Engineer: The target is Peptidase M15 from Bacteroidales: MNPFPVREPEREKLSEHFTITEMSRSATAIRHGWDNKPTELAVVNLRLLCENVLEPLRRRFGVLRITSGYRSKKVNEAVGGAEFSQHLYGEAADIFVPNAEVGKKMFDFIRQTLPYDQLIYECRRRDNAQWIHVSYSIEHLRRQHFMHYEMPDNSAKALRKVG

The starting nanobody, numbered sequentially along its chain, is: QVQLQESGGGLVQPGGSLRLSCAASGFTFSDYSMNWVRQAPGEGREWVSSIFKIGDATYYADSVKGRFTIARDNVKNTLYLLMDSLKSDDTAVYYCARRNPRGAYLTRRGWSWGQGTQVTVSS

This is the structural model for those sequences.
Amino acid sequence: MNPFPVREPEREKLSEHFTITEMSRSATAIRHGWDNKPTELAVVNLRLLCENVLEPLRRRFGVLRITSGYRSKKVNEAVGGAEFSQHLYGEAADIFVPNAEVGKKMFDFIRQTLPYDQLIYECRRRDNAQWIHVSYSIEHLRRQHFMHYEMPDNSAKALRKVG
Amino acid sequence: QVQLQESGGGLVQPGGSLRLSCAASGFTFSDYSMNWVRQAPGEGREWVSSIFKIGDATYYADSVKGRFTIARDNVKNTLYLLMDSLKSDDTAVYYCARRNPRGAYLTRRGWSWGQGTQVTVSS
């Protein structure tokens, strides 16, 4: 006997393989007891990001580990995100990169074949964490891409354009 | 500078209809997705509808889907909201809104707003 009611699957689903739960999961929100439920507009944006970017990427590389998708204002502030981060609007996702070889292949595939607004290869030196930040926006698709290395002395980040 | 001026609000009975208009100036209207947002007394602002810059993709909050229609005229720089089957829960000030570009140095707010137009649905 299942003690929990079945949720409404149509409202939870964003695309074939992605759900609101996955794209709004936040260890930071859980740790602080904060709600990280996306707004209705953010859900629209998340659906577009999933359909136009994440699903094609998943078809090429297999299951993706999304480390950050939608961020409420509180979550964004706590993780040191920019004041007008696209994560606040459901327009961006951070994708775990297991190693530089896979990361380069994923980055180059997105850059060469998919629609995007921003594409950033992130590398945090203190623990060698790597991820790809990718965004999709109905406002604009600037197709900007960077390699980004975290500076050791603070949370400020240096951006480098990858030509 | 961005200017947005809403009109067309008023008092209607439940089940009635209204058409809201928003005249836009101070920016290239056709380059932006446009939005309707509403605010009921004592509540936060609630997104209602969006329309893509070309006018061929539209999005609606669940609470208004099937009853409201967003439209735009890029020649007249005007955004519209056609509201049918109005309910008391639709009573609010309705704002025309544009999302400010990410990284734009000239603005630190997330949105540019008009002054709003009052819609009141009598009980």
């Amino acid at each position: 006997m299942n003690p929990f009611p079945v949720r409404e699957p149509e409202r939870e689903k964003l695309s074939e393989h992605f759900t609101i739960t996955e794209m709004s999961r936040s260890a930071t929100a859980i740790r602080h007891g904060w709600d990280n439920k996306p707004t209705e507009l953010a859900v629209v944006n998340l659906r577009l990001l999933c359909e136009n970017v994440l699903e094609p990427l998943r078809r090429r590389f297999g299951v993706l580990r999304i480390t950050s998708g939608y961020r409420s204002k509180k979550v964004n502030e706590a993780v040191g995100g920019a004041e007008f981060s696209q994560h606040l609007y459901g327009e961006a996702a951070d994708i775990f990169v297991p190693n530089a070889e896979v990361g380069k292949k994923m980055f180059d595939f997105i850059r060469q074949t998919l629609p995007y607004d921003q594409l950033i290869y992130e590398c945090r030196r203190r623990d060698n964490a790597q991820w790809i930040h990718v965004s999709y926006s109905i406002e604009h698709l600037r197709r900007q891409h960077f390699m980004h290395y975290e500076m050791p002395d603070n949370s400020a980040k240096a951006l480098r354009k990858v030509g | 500078q961005v200017q947005l001026q809403e009109s067309g609000g008023g008092l209607v009975q439940p089940g009635g209809s209204l058409r809201l208009s928003c005249a836009a100036s101070g920016f290239t209207f056709s380059d932006y997705s446009m939005n309707w947002v509403r605010q009921a007394p004592g509540e936060g602002r609630e997104w209602v509808s969006s329309i893509f810059k070309i006018g061929d993709a539209t999005y609606y909050a669940d609470s208004v889907k099937g009853r409201f229609t967003i439209a735009r005229d890029n020649v007249k720089n005007t955004l519209y909201l056609l509201m049918d089957s109005l309910k008391s829960d639709d009573t609010a000030v309705y704002y025309c809104a544009r999302r400010n570009p990410r990284g734009a140095y000239l603005t630190r707010r997330g949105w540019s707003w008009g002054q709003g137009t009052q819609v009141t649905v009598s009980s």

Analyst: Every structure and outcome discussed here is computed rather than measured.

Engineer: What do Y32H and Y105K do to the binder?

Analyst: The variant scores level with the starting design, which stays as the reference. In CDR1, residue 32 only grazes target E139, whether as tyrosine or histidine. In CDR3, residue 105 has no lasting contact with the target in either form.

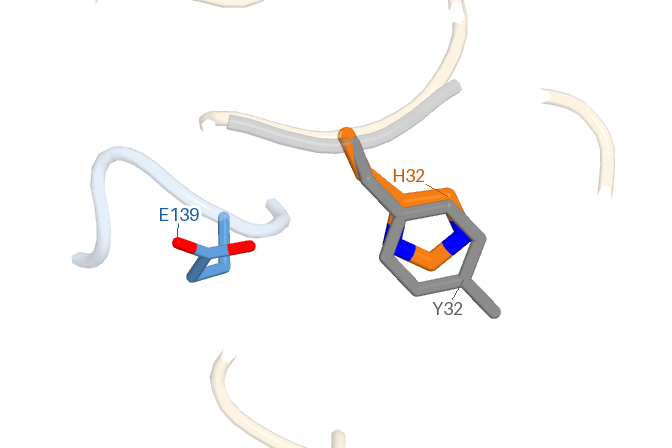
Y32H is shown with target E139, with the old side chain in gray, the new one in orange and the target in blue. Dashes in these pictures mark polar contacts in a single prediction; the text follows the consensus of the predictions, so the two can differ.

Engineer: How about S33A with R102V?

Analyst: That scores above the reference and replaces it. In CDR1, S33 hydrogen-bonds to the backbone of target I138, whereas alanine rests against target E139. In CDR3, R102 lies against target Q86, with its positive charge near target R142. Valine instead meets the target's F84 and Y89 rings and hydrogen-bonds through its backbone to R142. Other hydrogen bonds appear too: binder R99 to target S137, binder G103 to target F84 through both backbones, and the binder's A104 backbone to target Q118. Relieving charge repulsion may let the loop settle, but neither substitution is tested alone.

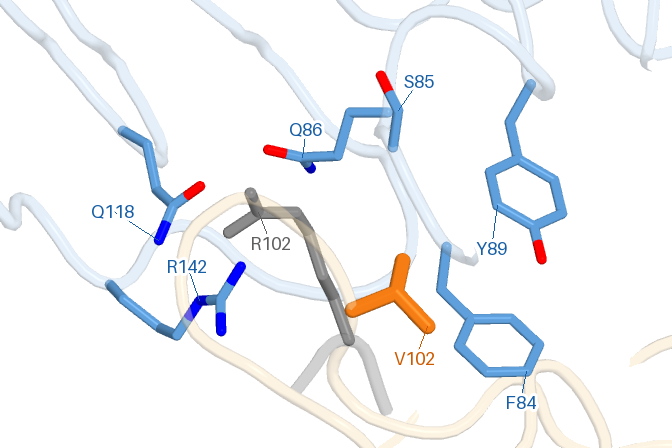
R102V is shown with target F84, S85, Q86, Y89, Q118 and R142.

Engineer: What if P101G is combined with V102R?

Analyst: The pair scores far below the reference and is dropped. Binder P101 only brushes target H140 and R142, while V102 holds the aromatic contacts just described. The variant has no reliable placement on the target, so its contacts are unknown. Renewed repulsion or a floppier CDR3 could be responsible.

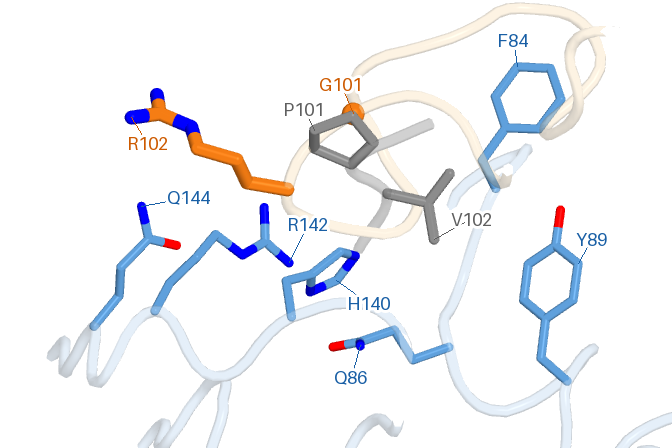
V102R and P101G are laid onto the earlier design's pose, with target F84, Q86, Y89, H140, R142 and Q144.

Engineer: And F52M with R99Y?

Analyst: This variant scores far below the reference, which stands. F52 in CDR2 sits against target I138. R99 in CDR3 forms a salt bridge with target E91, hydrogen-bonds to S137 and lies along Y89 and E139. No dependable pose emerges after the substitutions. Tyrosine cannot supply the positive charge, a plausible cause, although methionine may contribute.

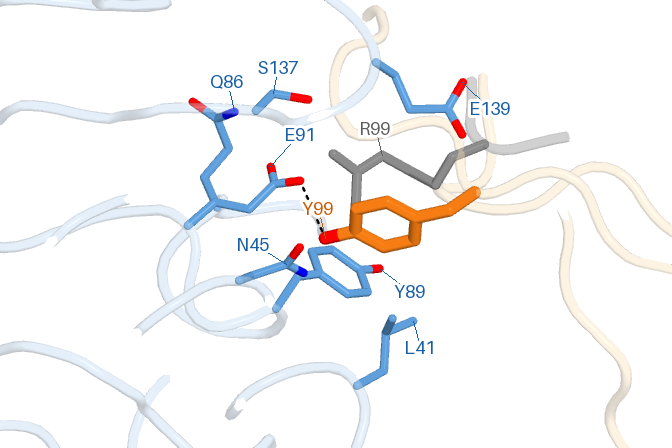
R99Y is shown with target residues including Y89, E91, S137 and E139.

Engineer: What happens with A104G alone?

Analyst: It scores below the reference, so alanine stays. Residue 104 loses its backbone hydrogen bond to target Q118. The binder's G103 and R99 also lose their hydrogen bonds to target F84 and S137, and binder V102 trades target Y89 for Q86. Glycine has the same backbone bonding groups, so the likely problem is its extra flexibility.

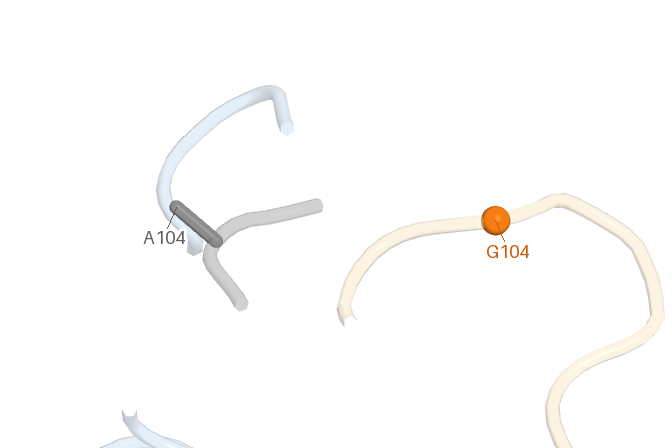
A104G is shown with the old binder laid onto the new pose and no target residue close enough to draw.

Engineer: How does Y59F with G103N fare?

Analyst: It scores below the reference and is set aside. In CDR2, phenylalanine keeps the tyrosine's contact with target V44 and adds L48, both helix residues. Asparagine at 103 reaches target V162 but loses the backbone bond to F84. Binder V102 leaves target F84 and Y89, and binder R99 loses its bond to target S137. The disturbed CDR3 looks the likelier cause, though the pairing leaves that open.

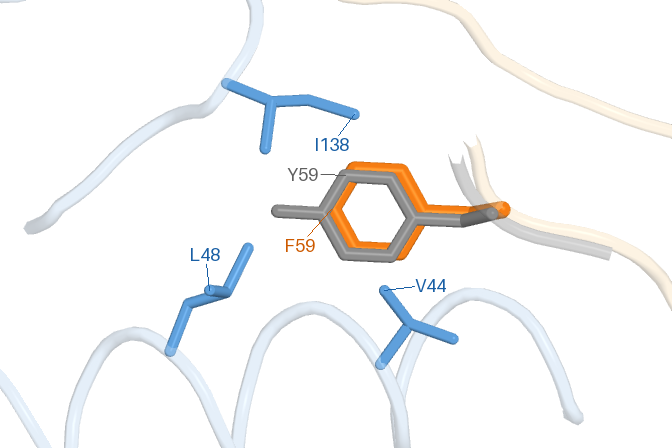
Y59F is shown with target V44, L48 and I138.

Engineer: What about G110D?

Analyst: This one scores above the reference and is carried forward. Glycine at this CDR3 position hardly reaches target F84 and Y89. Aspartate lies against both rings and hydrogen-bonds to Y89. A carboxylate is a good partner for a tyrosine hydroxyl, which probably explains the gain.

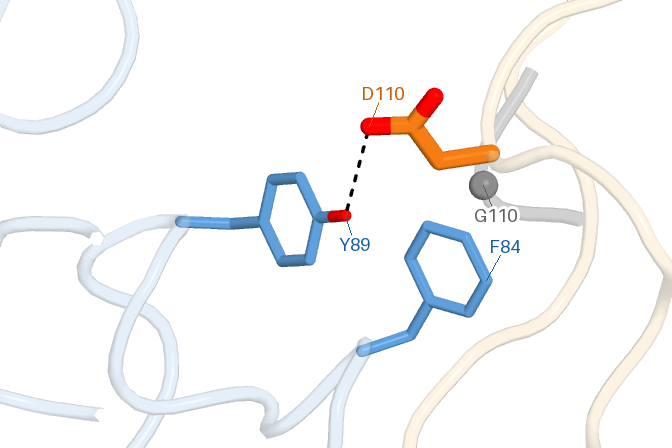
G110D is shown with target F84 and Y89.

Engineer: What does G103R do?

Analyst: It scores far below the reference, and glycine is kept. The backbone bond to target F84 disappears, and arginine merely skims target R142. Binder P101 loses its contact with target H140, and binder V102 comes off target F84 and Y89. Asparagine at 103 accompanies similar losses, suggesting that the loop needs glycine's small size or unusual backbone angles.

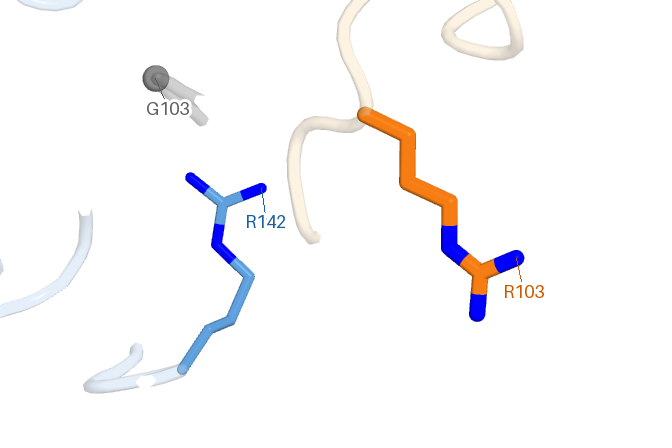
G103R is shown with target R142, with the old binder laid onto the new pose.

Engineer: And S50V together with R108K?

Analyst: Together they score above the reference, and both are kept. In CDR2, S50 lightly touches target L41 and I138, while valine grazes only L41. In CDR3, residue 108 brushes target F84 before and after. Binder A33 also loses its contact with target E139. These contacts do not explain the improvement.

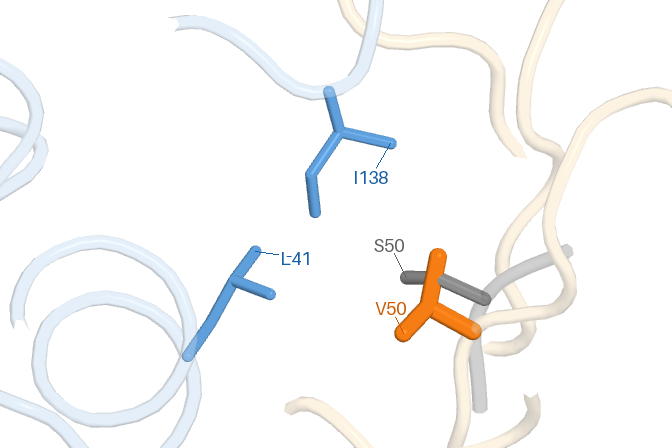
S50V is shown with target L41 and I138.

Engineer: How about K53Y with R99N?

Analyst: The variant scores far below the reference and is discarded. K53 in CDR2 hydrogen-bonds to the backbone of target E139, and in this reference binder R99 forms salt bridges with target E91 and E139. The variant cannot be placed with confidence. Removing positive charges beside an acidic patch may be the reason, but their separate effects are unknown.

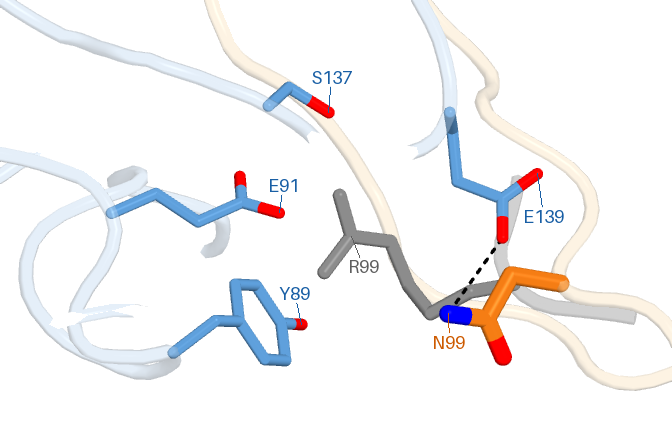
R99N is shown with target Y89, E91, S137 and E139.

Engineer: What comes of F52H?

Analyst: It scores above the reference and takes its place. Histidine sits against target I138, as phenylalanine does. Binder V50 and Y59 now meet I138 too, and binder A33 regains target E139. The smaller ring may let its neighbours close in around that target loop.

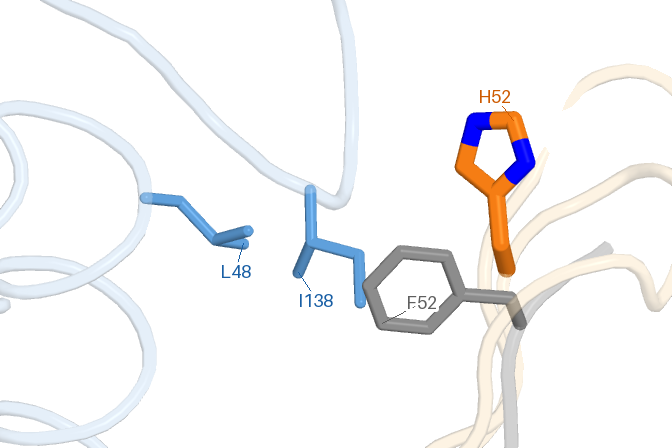
F52H is shown with target L48 and I138.

Engineer: And D110I?

Analyst: Isoleucine scores below the reference, so aspartate remains. It still contacts target F84 and Y89, but its side chain cannot hydrogen-bond to Y89. That suggests the polar bond adds something that hydrophobic contact alone does not.

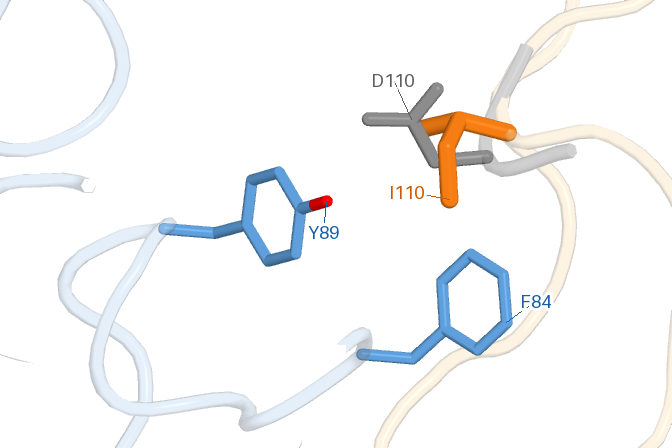
D110I is shown with target F84 and Y89.

Engineer: What about N35D with R109K?

Analyst: That pair scores far below the reference, and neither is kept. N35 in CDR1 only grazes target L41, whereas aspartate puts a negative charge near target E139. Residue 109 in CDR3 stays at the fringe of target F84. Binder T107 loses its contact with F84, while binder R99 gains one with target Y89. Repulsion from E139 is a reasonable guess, though N35D is not tested alone.

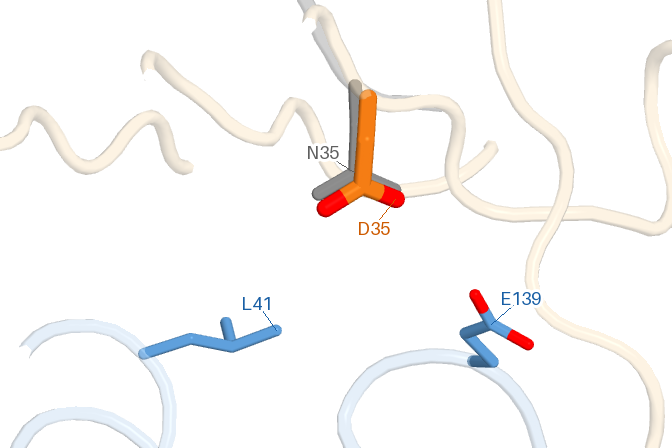
N35D is shown with target L41 and E139.

Engineer: How does R99H do by itself?

Analyst: It scores far below the reference, so arginine stays. Histidine keeps the contact with target E139 but loses the salt bridge to E91. Being shorter and mostly neutral, it probably lacks both the reach and the charge. The same reading fits the paired variants carrying tyrosine or asparagine here.

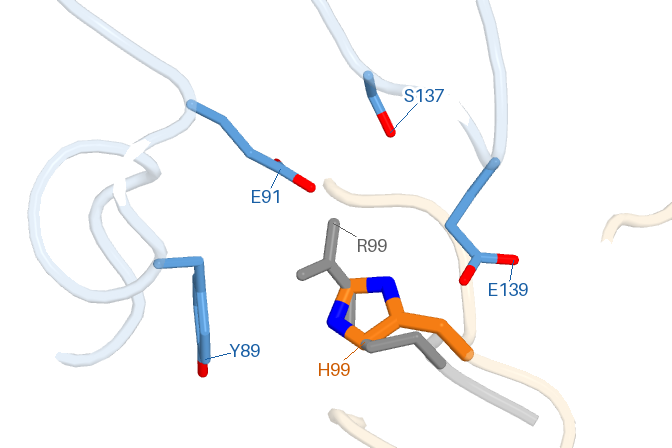
R99H is shown with target Y89, E91, S137 and E139.

Engineer: What happens with A33N?

Analyst: The variant scores far below the reference and is not adopted. Asparagine keeps alanine's contact with target E139 and adds hydrogen bonds to E139 and the I138 backbone. Binder W47 also gains target V44. However, binder H52 and Y59 both come away from target I138. The larger side chain may wedge that cluster apart, costing more than the new bonds repay.

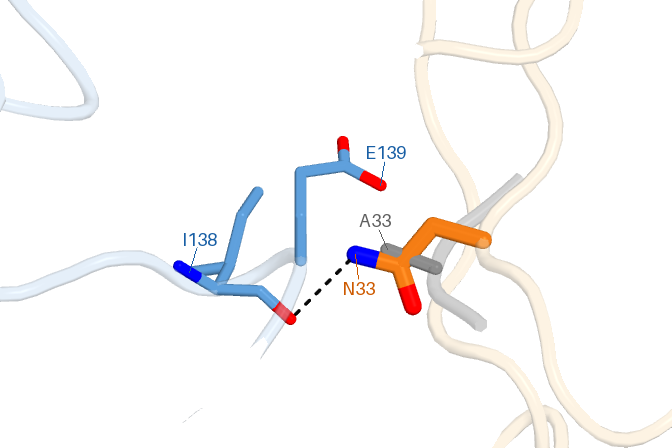
A33N is shown with target I138 and E139.

Engineer: Which design is best overall?

Analyst: The one carrying S33A, S50V, F52H, R102V, R108K and G110D. It scores far above the start, and its interface is predicted with confidence: QVQLQESGGGLVQPGGSLRLSCAASGFTFSDYAMNWVRQAPGEGREWVSVIHKIGDATYYADSVKGRFTIARDNVKNTLYLLMDSLKSDDTAVYYCARRNPVGAYLTKRDWSWGQGTQVTVSS

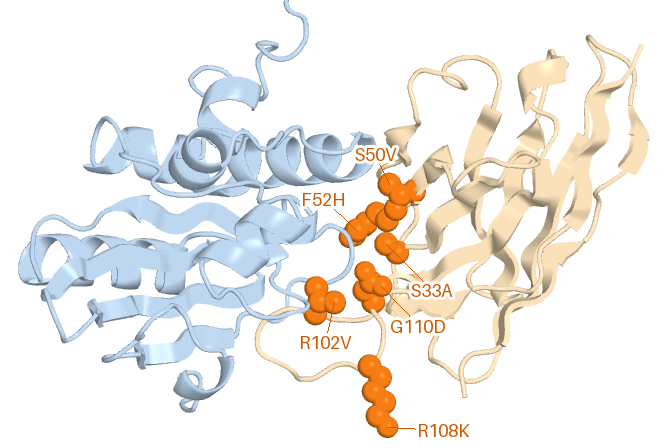
The whole final complex is shown with the target in pale blue, the binder in pale orange and side chains that differ from the start as orange spheres.

Engineer: So what does this target want from a binder?

Analyst: The predictions favor a CDR3 with a long, positive side chain at 99, where arginine reaches target E91. Around target F84 and Y89, they favor a compact hydrophobic residue at binder position 102, judging from paired substitutions, and a hydrogen-bond acceptor such as aspartate at 110. Binder G103 and A104 appear to preserve the backbone bonds to target F84 and Q118.

At target I138 and E139, the favored arrangement is a small residue at binder position 33, with V50, H52 and Y59 gathered around the isoleucine. Binder W47 and W111 cover target L41, though neither is varied.

The things to avoid are losing the arginine at binder position 99, adding bulk at 33 or 103, loosening the loop at 104 and, more tentatively, placing like charges near target E139 or R142. An extra hydrogen bond seems to help only when the surrounding packing survives.